Side-chain edits in a minibinder designed against a Hirschia thiol-disulfide isomerase

The target is a thiol-disulfide isomerase from Hirschia, possibly a single domain of the protein.

Target sequence: MSLSNIVITSKDTPFNETENASEKLEAARTSSLVRNVPLLILFGGNWCPDARLMSATLEHEDVLNVIGNKFEIVQIDIGKHERNQSLYAALGFEELEGLPAIMVLSPNGELLNKADVFAWRDARNIPTEQFVSSMCSLVD

Starting binder sequence: NLEPYLKITAKDGSSLEFFLDIRVIAMRLIRKDGSMGPALLTFPNKEAAEKVRKENKKELDAILEKALNAKTEKDMEEVAKEFEAFKEKVEKQ

Structure prediction before any mutation:
Amino acid sequence: MSLSNIVITSKDTPFNETENASEKLEAARTSSLVRNVPLLILFGGNWCPDARLMSATLEHEDVLNVIGNKFEIVQIDIGKHERNQSLYAALGFEELEGLPAIMVLSPNGELLNKADVFAWRDARNIPTEQFVSSMCSLVD
Amino acid sequence: NLEPYLKITAKDGSSLEFFLDIRVIAMRLIRKDGSMGPALLTFPNKEAAEKVRKENKKELDAILEKALNAKTEKDMEEVAKEFEAFKEKVEKQ
């Protein structure tokens, strides 16, 4: 079935506002290294409709059938920019220009998509297959 | 950059790597031909990971000891099978 035909429904609160995000990200970095696949990090918050849609996109079975073996995937709550700022600051971003922000790191921690981190701010207007194709191009 | 806490490399070029992180217990076999056999346990929090490490310390120590004595890819594949069995046991709990 083509990704152009899927319907993605957002959850109300897909971002966990109380978890230890630093530990979650560290575990994801370890898993990325062990699996030898890039780490796809979604930064967002429950207030942001495009972030919620991207979260649902990354959880969708048909999307995961394409990218789940190619990436370790983790999502990090940042609230309205007041939480977990140190995690994206460590990646070179003192602030996020927009949400959702997608950062893709090689297994050794190099940012692969610096030019496109904020390309997904209008996720509701971007076809799912375009997003998936863009992610796949980072590993080929 | 993250590193394995233990890496054993055989003369034939194969290696075993063990990773111990706050929420992850993992092993990776790297074969002579470059193919990889990863096995991971990922936990929802550090307390869950620490409980598994504590409750299974003898079995994990035994696996690591065999890894330290592994001299060939075949030896390393046997260690990897034991780690896979450990992983499956924990996942069924």

All structures and effects on binding are computed rather than measured, and may be mistaken.

The R28M mutant's predicted grip on the target is far looser than that of the starting binder. Binder R28, on the third strand, hydrogen-bonds to the backbone of target L33 and V34 and rests against V34. With methionine, the binder cannot be placed reliably. Methionine has no side-chain donor to offer backbone carbonyls, which may explain the loss. The starting binder remains the working design.

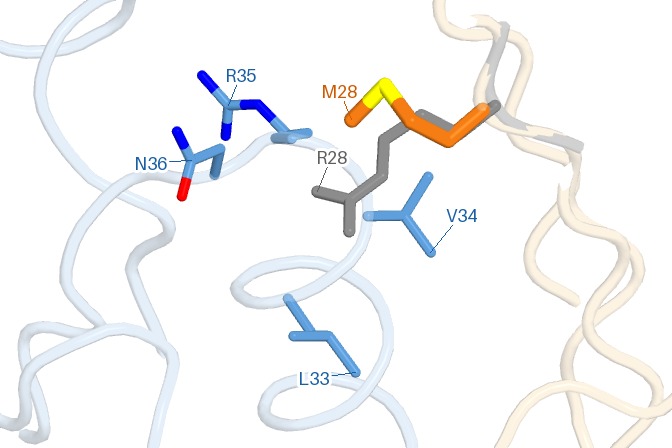
R28M, laid onto the earlier design's pose near target L33, V34, R35 and N36, with the old side chain in gray, the new one in orange and target residues in blue. In every panel, a dashed line is a polar contact in that particular model; the text follows the consensus of the predictions, so the two can differ.

With E3G on the binder, predicted affinity increases relative to the working design. This loop position only grazes target L33, whether it holds glutamate or glycine, so the contacts do not explain the gain. E3G is carried forward.

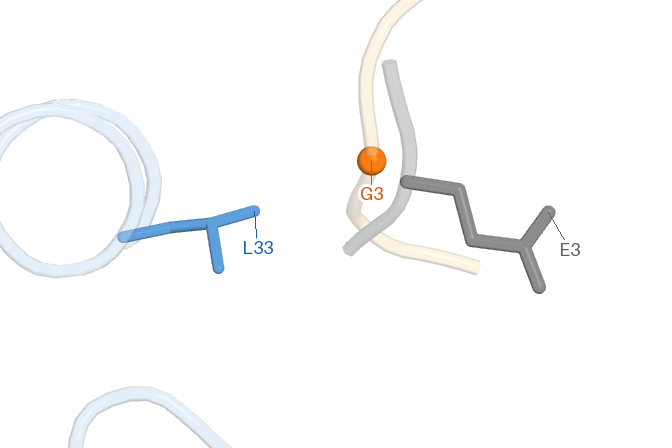
E3G beside target L33.

The model indicates that I30T leaves the strength of the interface about the same. Binder position 30, on the third strand, has no lasting contact with the target as either isoleucine or the smaller, polar threonine. The working design keeps I30.

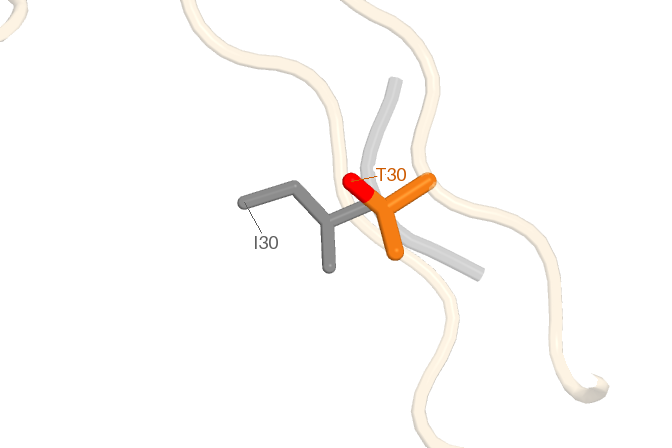
I30T, with no target residue near enough to be drawn.

Introduced into the working design, V24L produces a large predicted loss in binding. Binder V24, on the third strand, sits against A27 and T30 of the target helix, and the leucine mutant has no dependable docked position. Leucine is longer and lacks the β-branching that suits a strand, so it may be a poor fit for a closely packed site. Valine is retained.

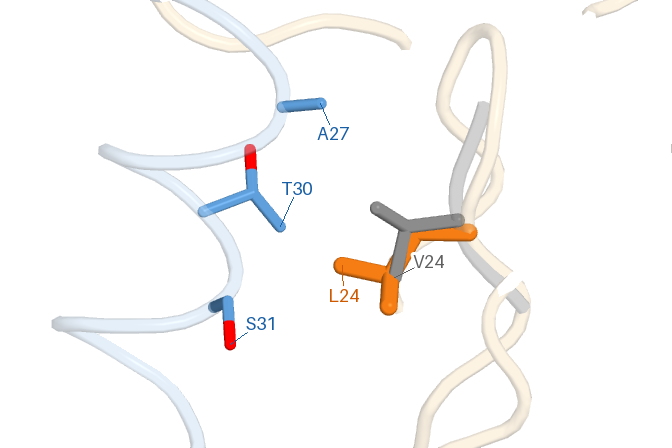
V24L with target A27, T30 and S31.

The M27L mutant's modelled hold on the target is much looser than before. Binder M27, also on the third strand, only brushes target V34, and leucine makes no persistent contact. Elsewhere, binder D21 loses its packing with target T30, and binder P38 with target R35. The branched side chain may disturb how the strands are seated, though this is an inference. The edit is dropped.

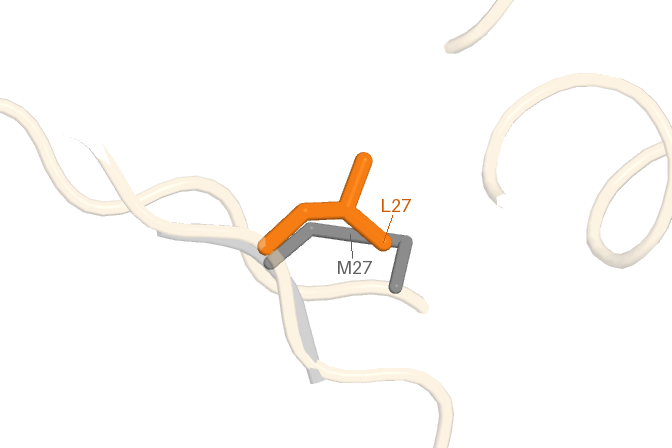
M27L, with no target residue within drawing range.

With R23Q on the binder, computed affinity falls sharply. Binder R23, in the loop before the third strand, lies against target E23 and A27 and forms a salt bridge with E23. Neutral glutamine keeps the packing but cannot form the ion pair, which suggests that packing alone is insufficient here. The working design keeps arginine.

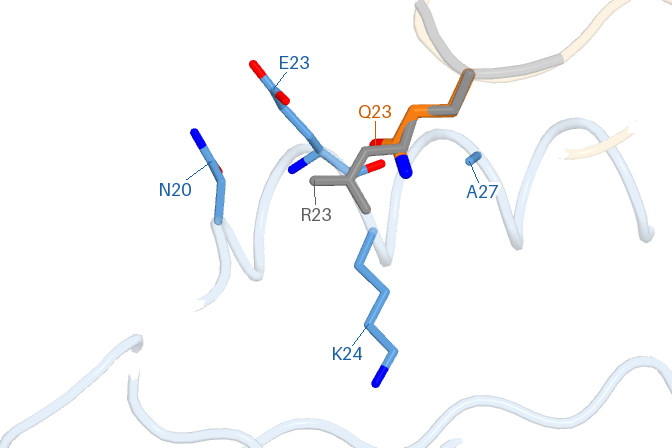
R23Q among target N20, E23, K24 and A27.

According to the model, F19Y greatly weakens the interface. Binder F19, on the second strand, covers the hydrophobic target residues L33 and V34, whereas the tyrosine mutant finds no reliable placement. The added hydroxyl may crowd this patch or be buried without a hydrogen-bonding partner. Phenylalanine stays.

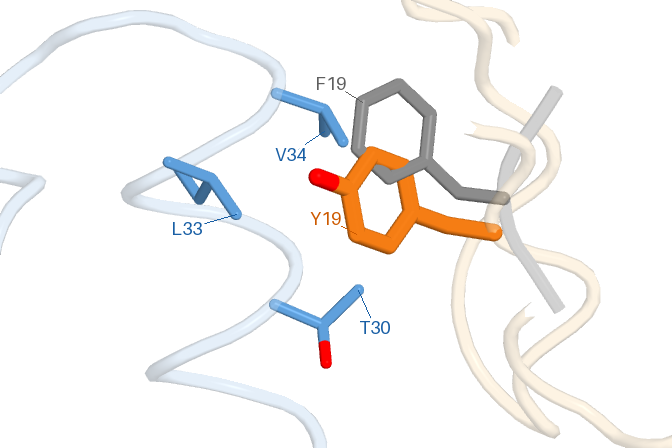
F19Y with target T30, L33 and V34.

Placed in the working design, D21G produces essentially no net change in predicted binding. Binder D21, on the second strand, touches target E26 and T30 but brings its negative charge close to that of E26. Glycine gives up both the contacts and the like-charge pairing, while binder I22 gains packing with target E26 and binder K46 gains a backbone hydrogen bond to target E23. These gains and losses may cancel. The edit is not kept.

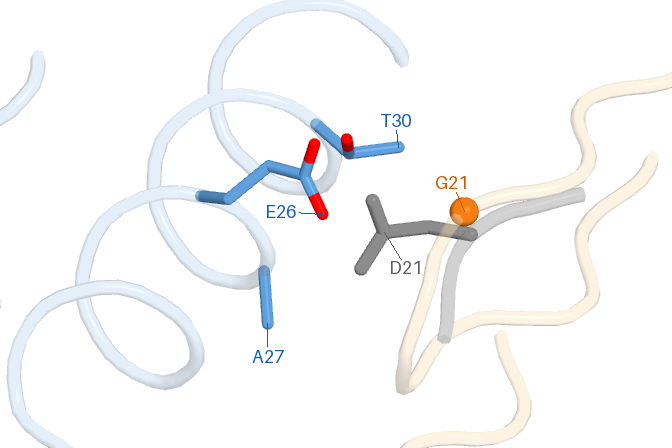
D21G near target E26, A27 and T30.

The D21T mutant's predicted grip on the target is tighter than before. Threonine removes the charge next to target E26, keeps the packing with target T30 and adds a hydrogen bond to it. Binder L2 and I22 also settle against E26, with I22 gaining a backbone hydrogen bond there. Since glycine brings no benefit, the advantage probably lies in shedding the charge while keeping a side chain that engages T30. D21T joins E3G in the working design.

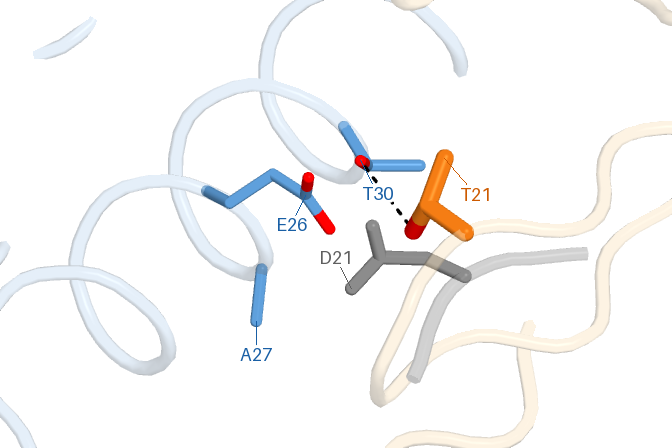
D21T near target E26, A27 and T30.

With I30T on the binder, now alongside D21T, predicted affinity increases. Again neither side chain at this position holds a contact with the target, so the contacts do not show why an edit that was neutral earlier helps in this background. I30T is carried forward.

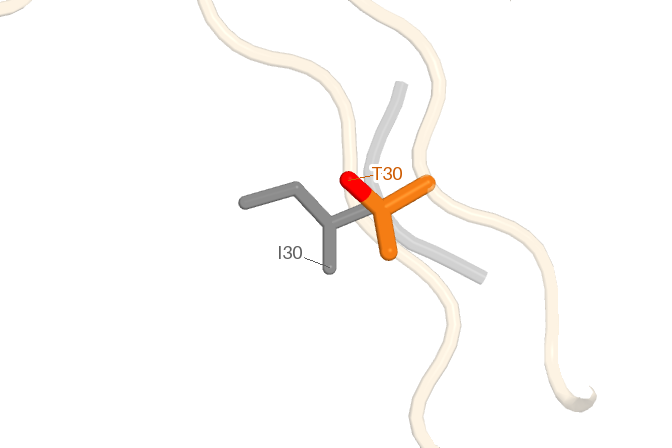
I30T, with no target residue close enough to appear.

The model suggests that N1Q leaves the interface about as strong as before. Neither amide side chain at the binder's N-terminus engages the target consistently. Binder L2 loses its packing with target E26, at no evident cost. The working design keeps N1.

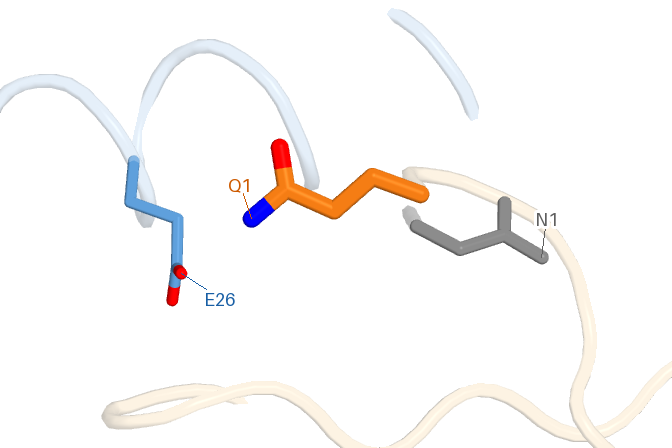
N1Q near target E26.

Introduced into the working design, L40Y produces a large loss in computed binding. Binder L40, on the fourth strand, nestles against target S31 and V34. Tyrosine keeps V34 but exchanges S31 for R35, and binder P38 loses its own contact with R35. A new hydrogen bond from binder T42 to target S31 does not compensate. The ring is plausibly too bulky for the space that leucine fills, and the edit is discarded.

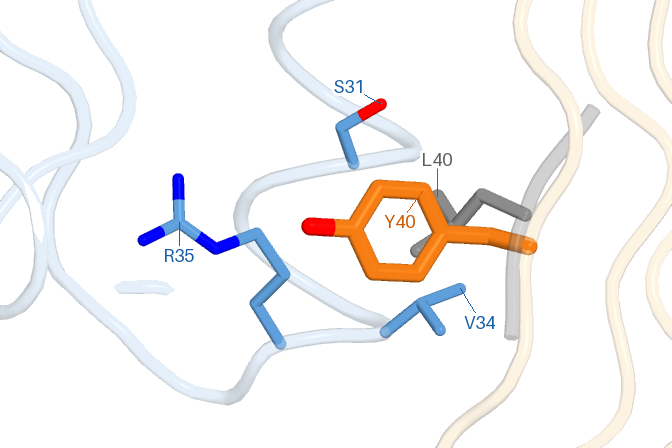
L40Y with target S31, V34 and R35.

The P38L mutant's modelled hold on the target is looser than before. Both proline and leucine at this fourth-strand position meet target V34 and R35. Binder L2 gains packing with target T30 and binder K46 a backbone hydrogen bond to target E23, but binder M36 parts from target N36. Proline's constrained backbone may help keep this stretch in place. P38 is retained.

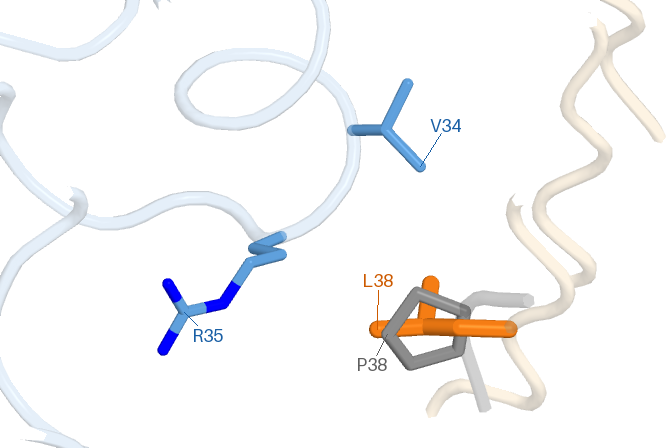
P38L with target V34 and R35.

With R23S on the binder, predicted affinity decreases steeply. In the current working design, R23 hydrogen-bonds to the backbone of target N20, besides its salt bridge with target E23 and its packing with E23 and A27. Serine only skims target E23, E26 and A27. Binder K46 gains packing and a backbone hydrogen bond with E23, while binder L2 leaves E26. A short, neutral side chain apparently cannot replace the bonds that arginine makes, and the edit is not kept.

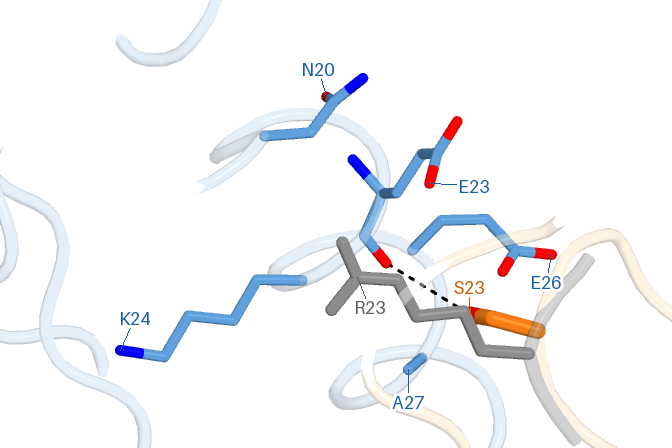
R23S among target N20, E23, K24, E26 and A27.

The model indicates that R23K severely weakens the interface. Lysine preserves the positive charge and still touches target E23, but the salt bridge, the hydrogen bond to target N20 and the contact with target A27 all disappear. Together with the glutamine and serine mutants, this points to a need for the reach and geometry of the guanidinium group as well as its charge. R23 stays.

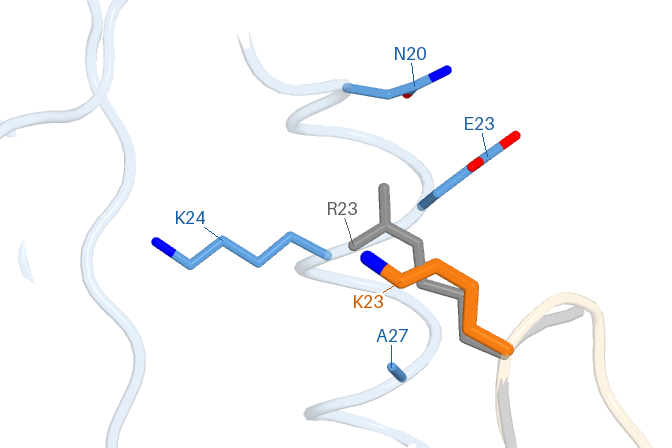
R23K among target N20, E23, K24 and A27.

Placed in the working design, R28K produces a loss in predicted binding. Lysine keeps the hydrogen bond to the backbone of target L33 and the packing with target V34, but loses the bond to the V34 backbone. Its amine seems to be only a partial substitute for arginine's broader array of donors, which would account for a milder loss than with methionine. The edit is set aside.

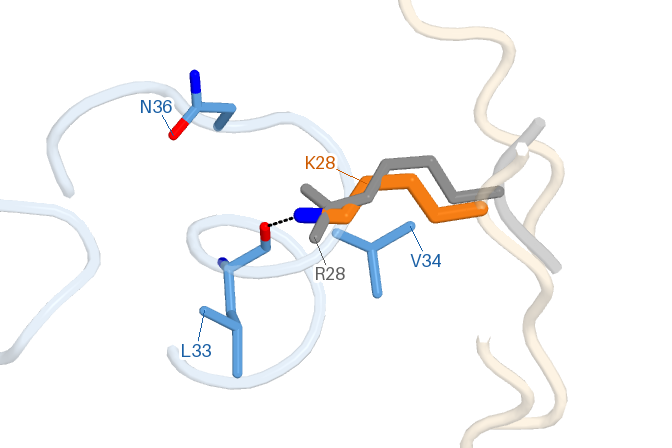
R28K with target L33, V34 and N36.

The R28L mutant's computed grip on the target is far looser than before. Leucine cannot reproduce arginine's hydrogen bonds to the backbone of target L33 and V34, and as with methionine, no trustworthy binding arrangement emerges. The mutants at this position suggest that polar bonds to the end of the target helix matter more than hydrophobic bulk. R28 remains.

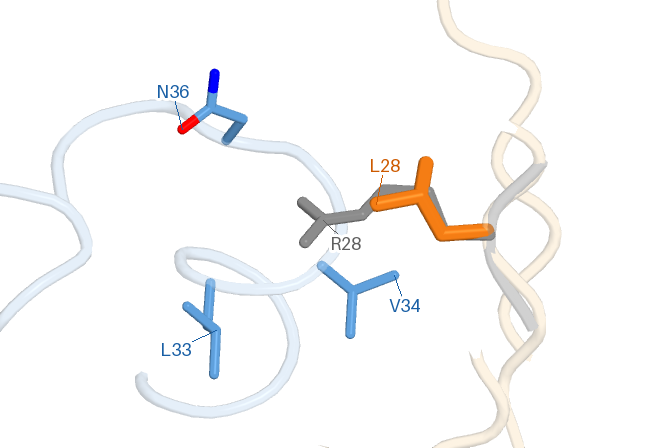
R28L, laid onto the earlier design's pose near target L33, V34 and N36.

With F19L, V24S and M36N together on the binder, predicted affinity drops greatly. In the working design, F19 covers target L33 and V34, V24 meets target A27 and T30, and M36, on the fourth strand, touches target N36. The mutant cannot be docked with confidence. Each edit reduces hydrophobic surface at the interface, a plausible cause, but the loss cannot be assigned to any one of them. None is kept.

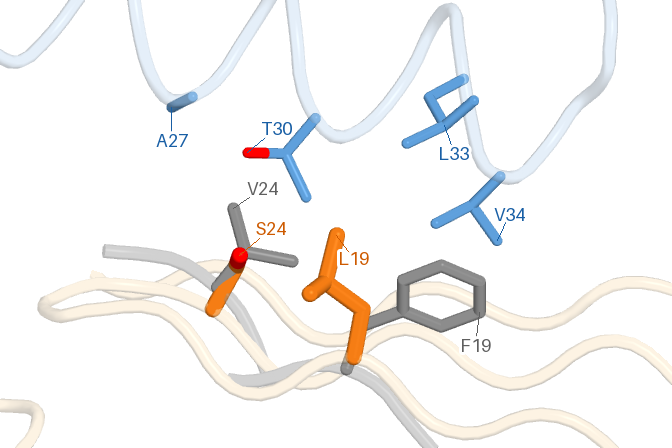
F19L and V24S, laid onto the earlier design's pose near target A27, T30, L33 and V34.

According to the model, I22H, G37E and R53K together strengthen the interface. Binder I22, in the loop, lies against target E23 and E26 and makes a backbone hydrogen bond to E26. Histidine gives up the E23 contact, keeps the others and adds a side-chain hydrogen bond to E26. Binder T21 gains packing with E26 as binder L2 loses it, and binder K46 gains packing and a backbone hydrogen bond with E23. Neither binder position 37, on the fourth strand, nor 53, on the first helix, holds a contact with the target before or after. Histidine is a sensible partner for a carboxylate, but no mutant isolates its contribution. All three edits are carried forward.

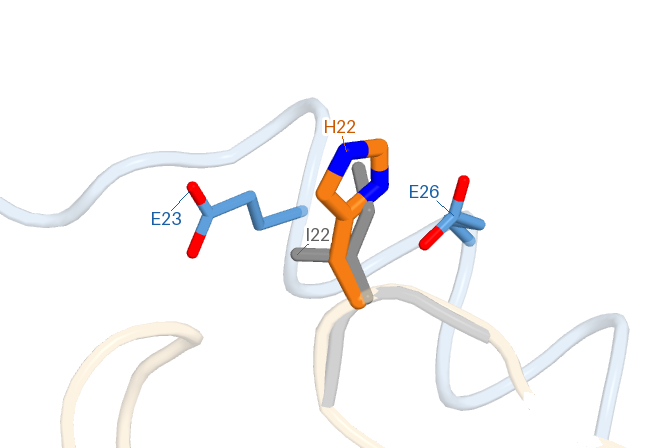
I22H with target E23 and E26.

This last mutant is the best design overall, differing from the start by E3G, D21T, I22H, I30T, G37E and R53K. It is predicted to bind much better than the starting binder, and its interface is modelled with confidence.

Final binder sequence: NLGPYLKITAKDGSSLEFFLTHRVIAMRLTRKDGSMEPALLTFPNKEAAEKVKKENKKELDAILEKALNAKTEKDMEEVAKEFEAFKEKVEKQ

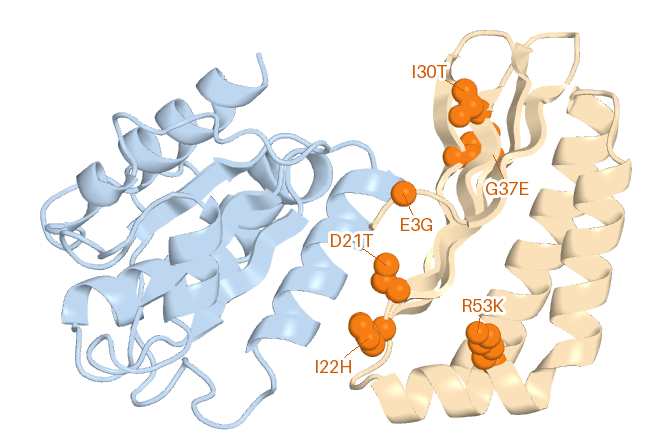
The final complex, with the target in pale blue, the binder in pale orange and side chains that differ from the start as orange spheres.

The predictions favor a binder that follows the target helix from E23 to R35, with polar partners at its acidic end and closely fitted nonpolar side chains farther along. At the acidic end, they favor arginine at binder position 23, paired with target E23, and threonine at 21, hydrogen-bonded to target T30, over an aspartate beside target E26. Histidine at 22 bonds to E26 in the best design, although its separate benefit is untested.

Along the rest of the helix, the predictions favor compact valine at binder position 24 against target A27 and T30, phenylalanine at 19 over target L33 and V34, and leucine at 40 and proline at 38 around target V34. Arginine is preferred at binder position 28, where it bonds to the backbone of target L33 and V34. Glycine at binder position 3, methionine at 27 and, with T21 present, threonine at 30 are also favored despite little or no target contact. The predictions argue against replacing either interface arginine, even with lysine, and against larger side chains at binder positions 19, 24, 38 and 40.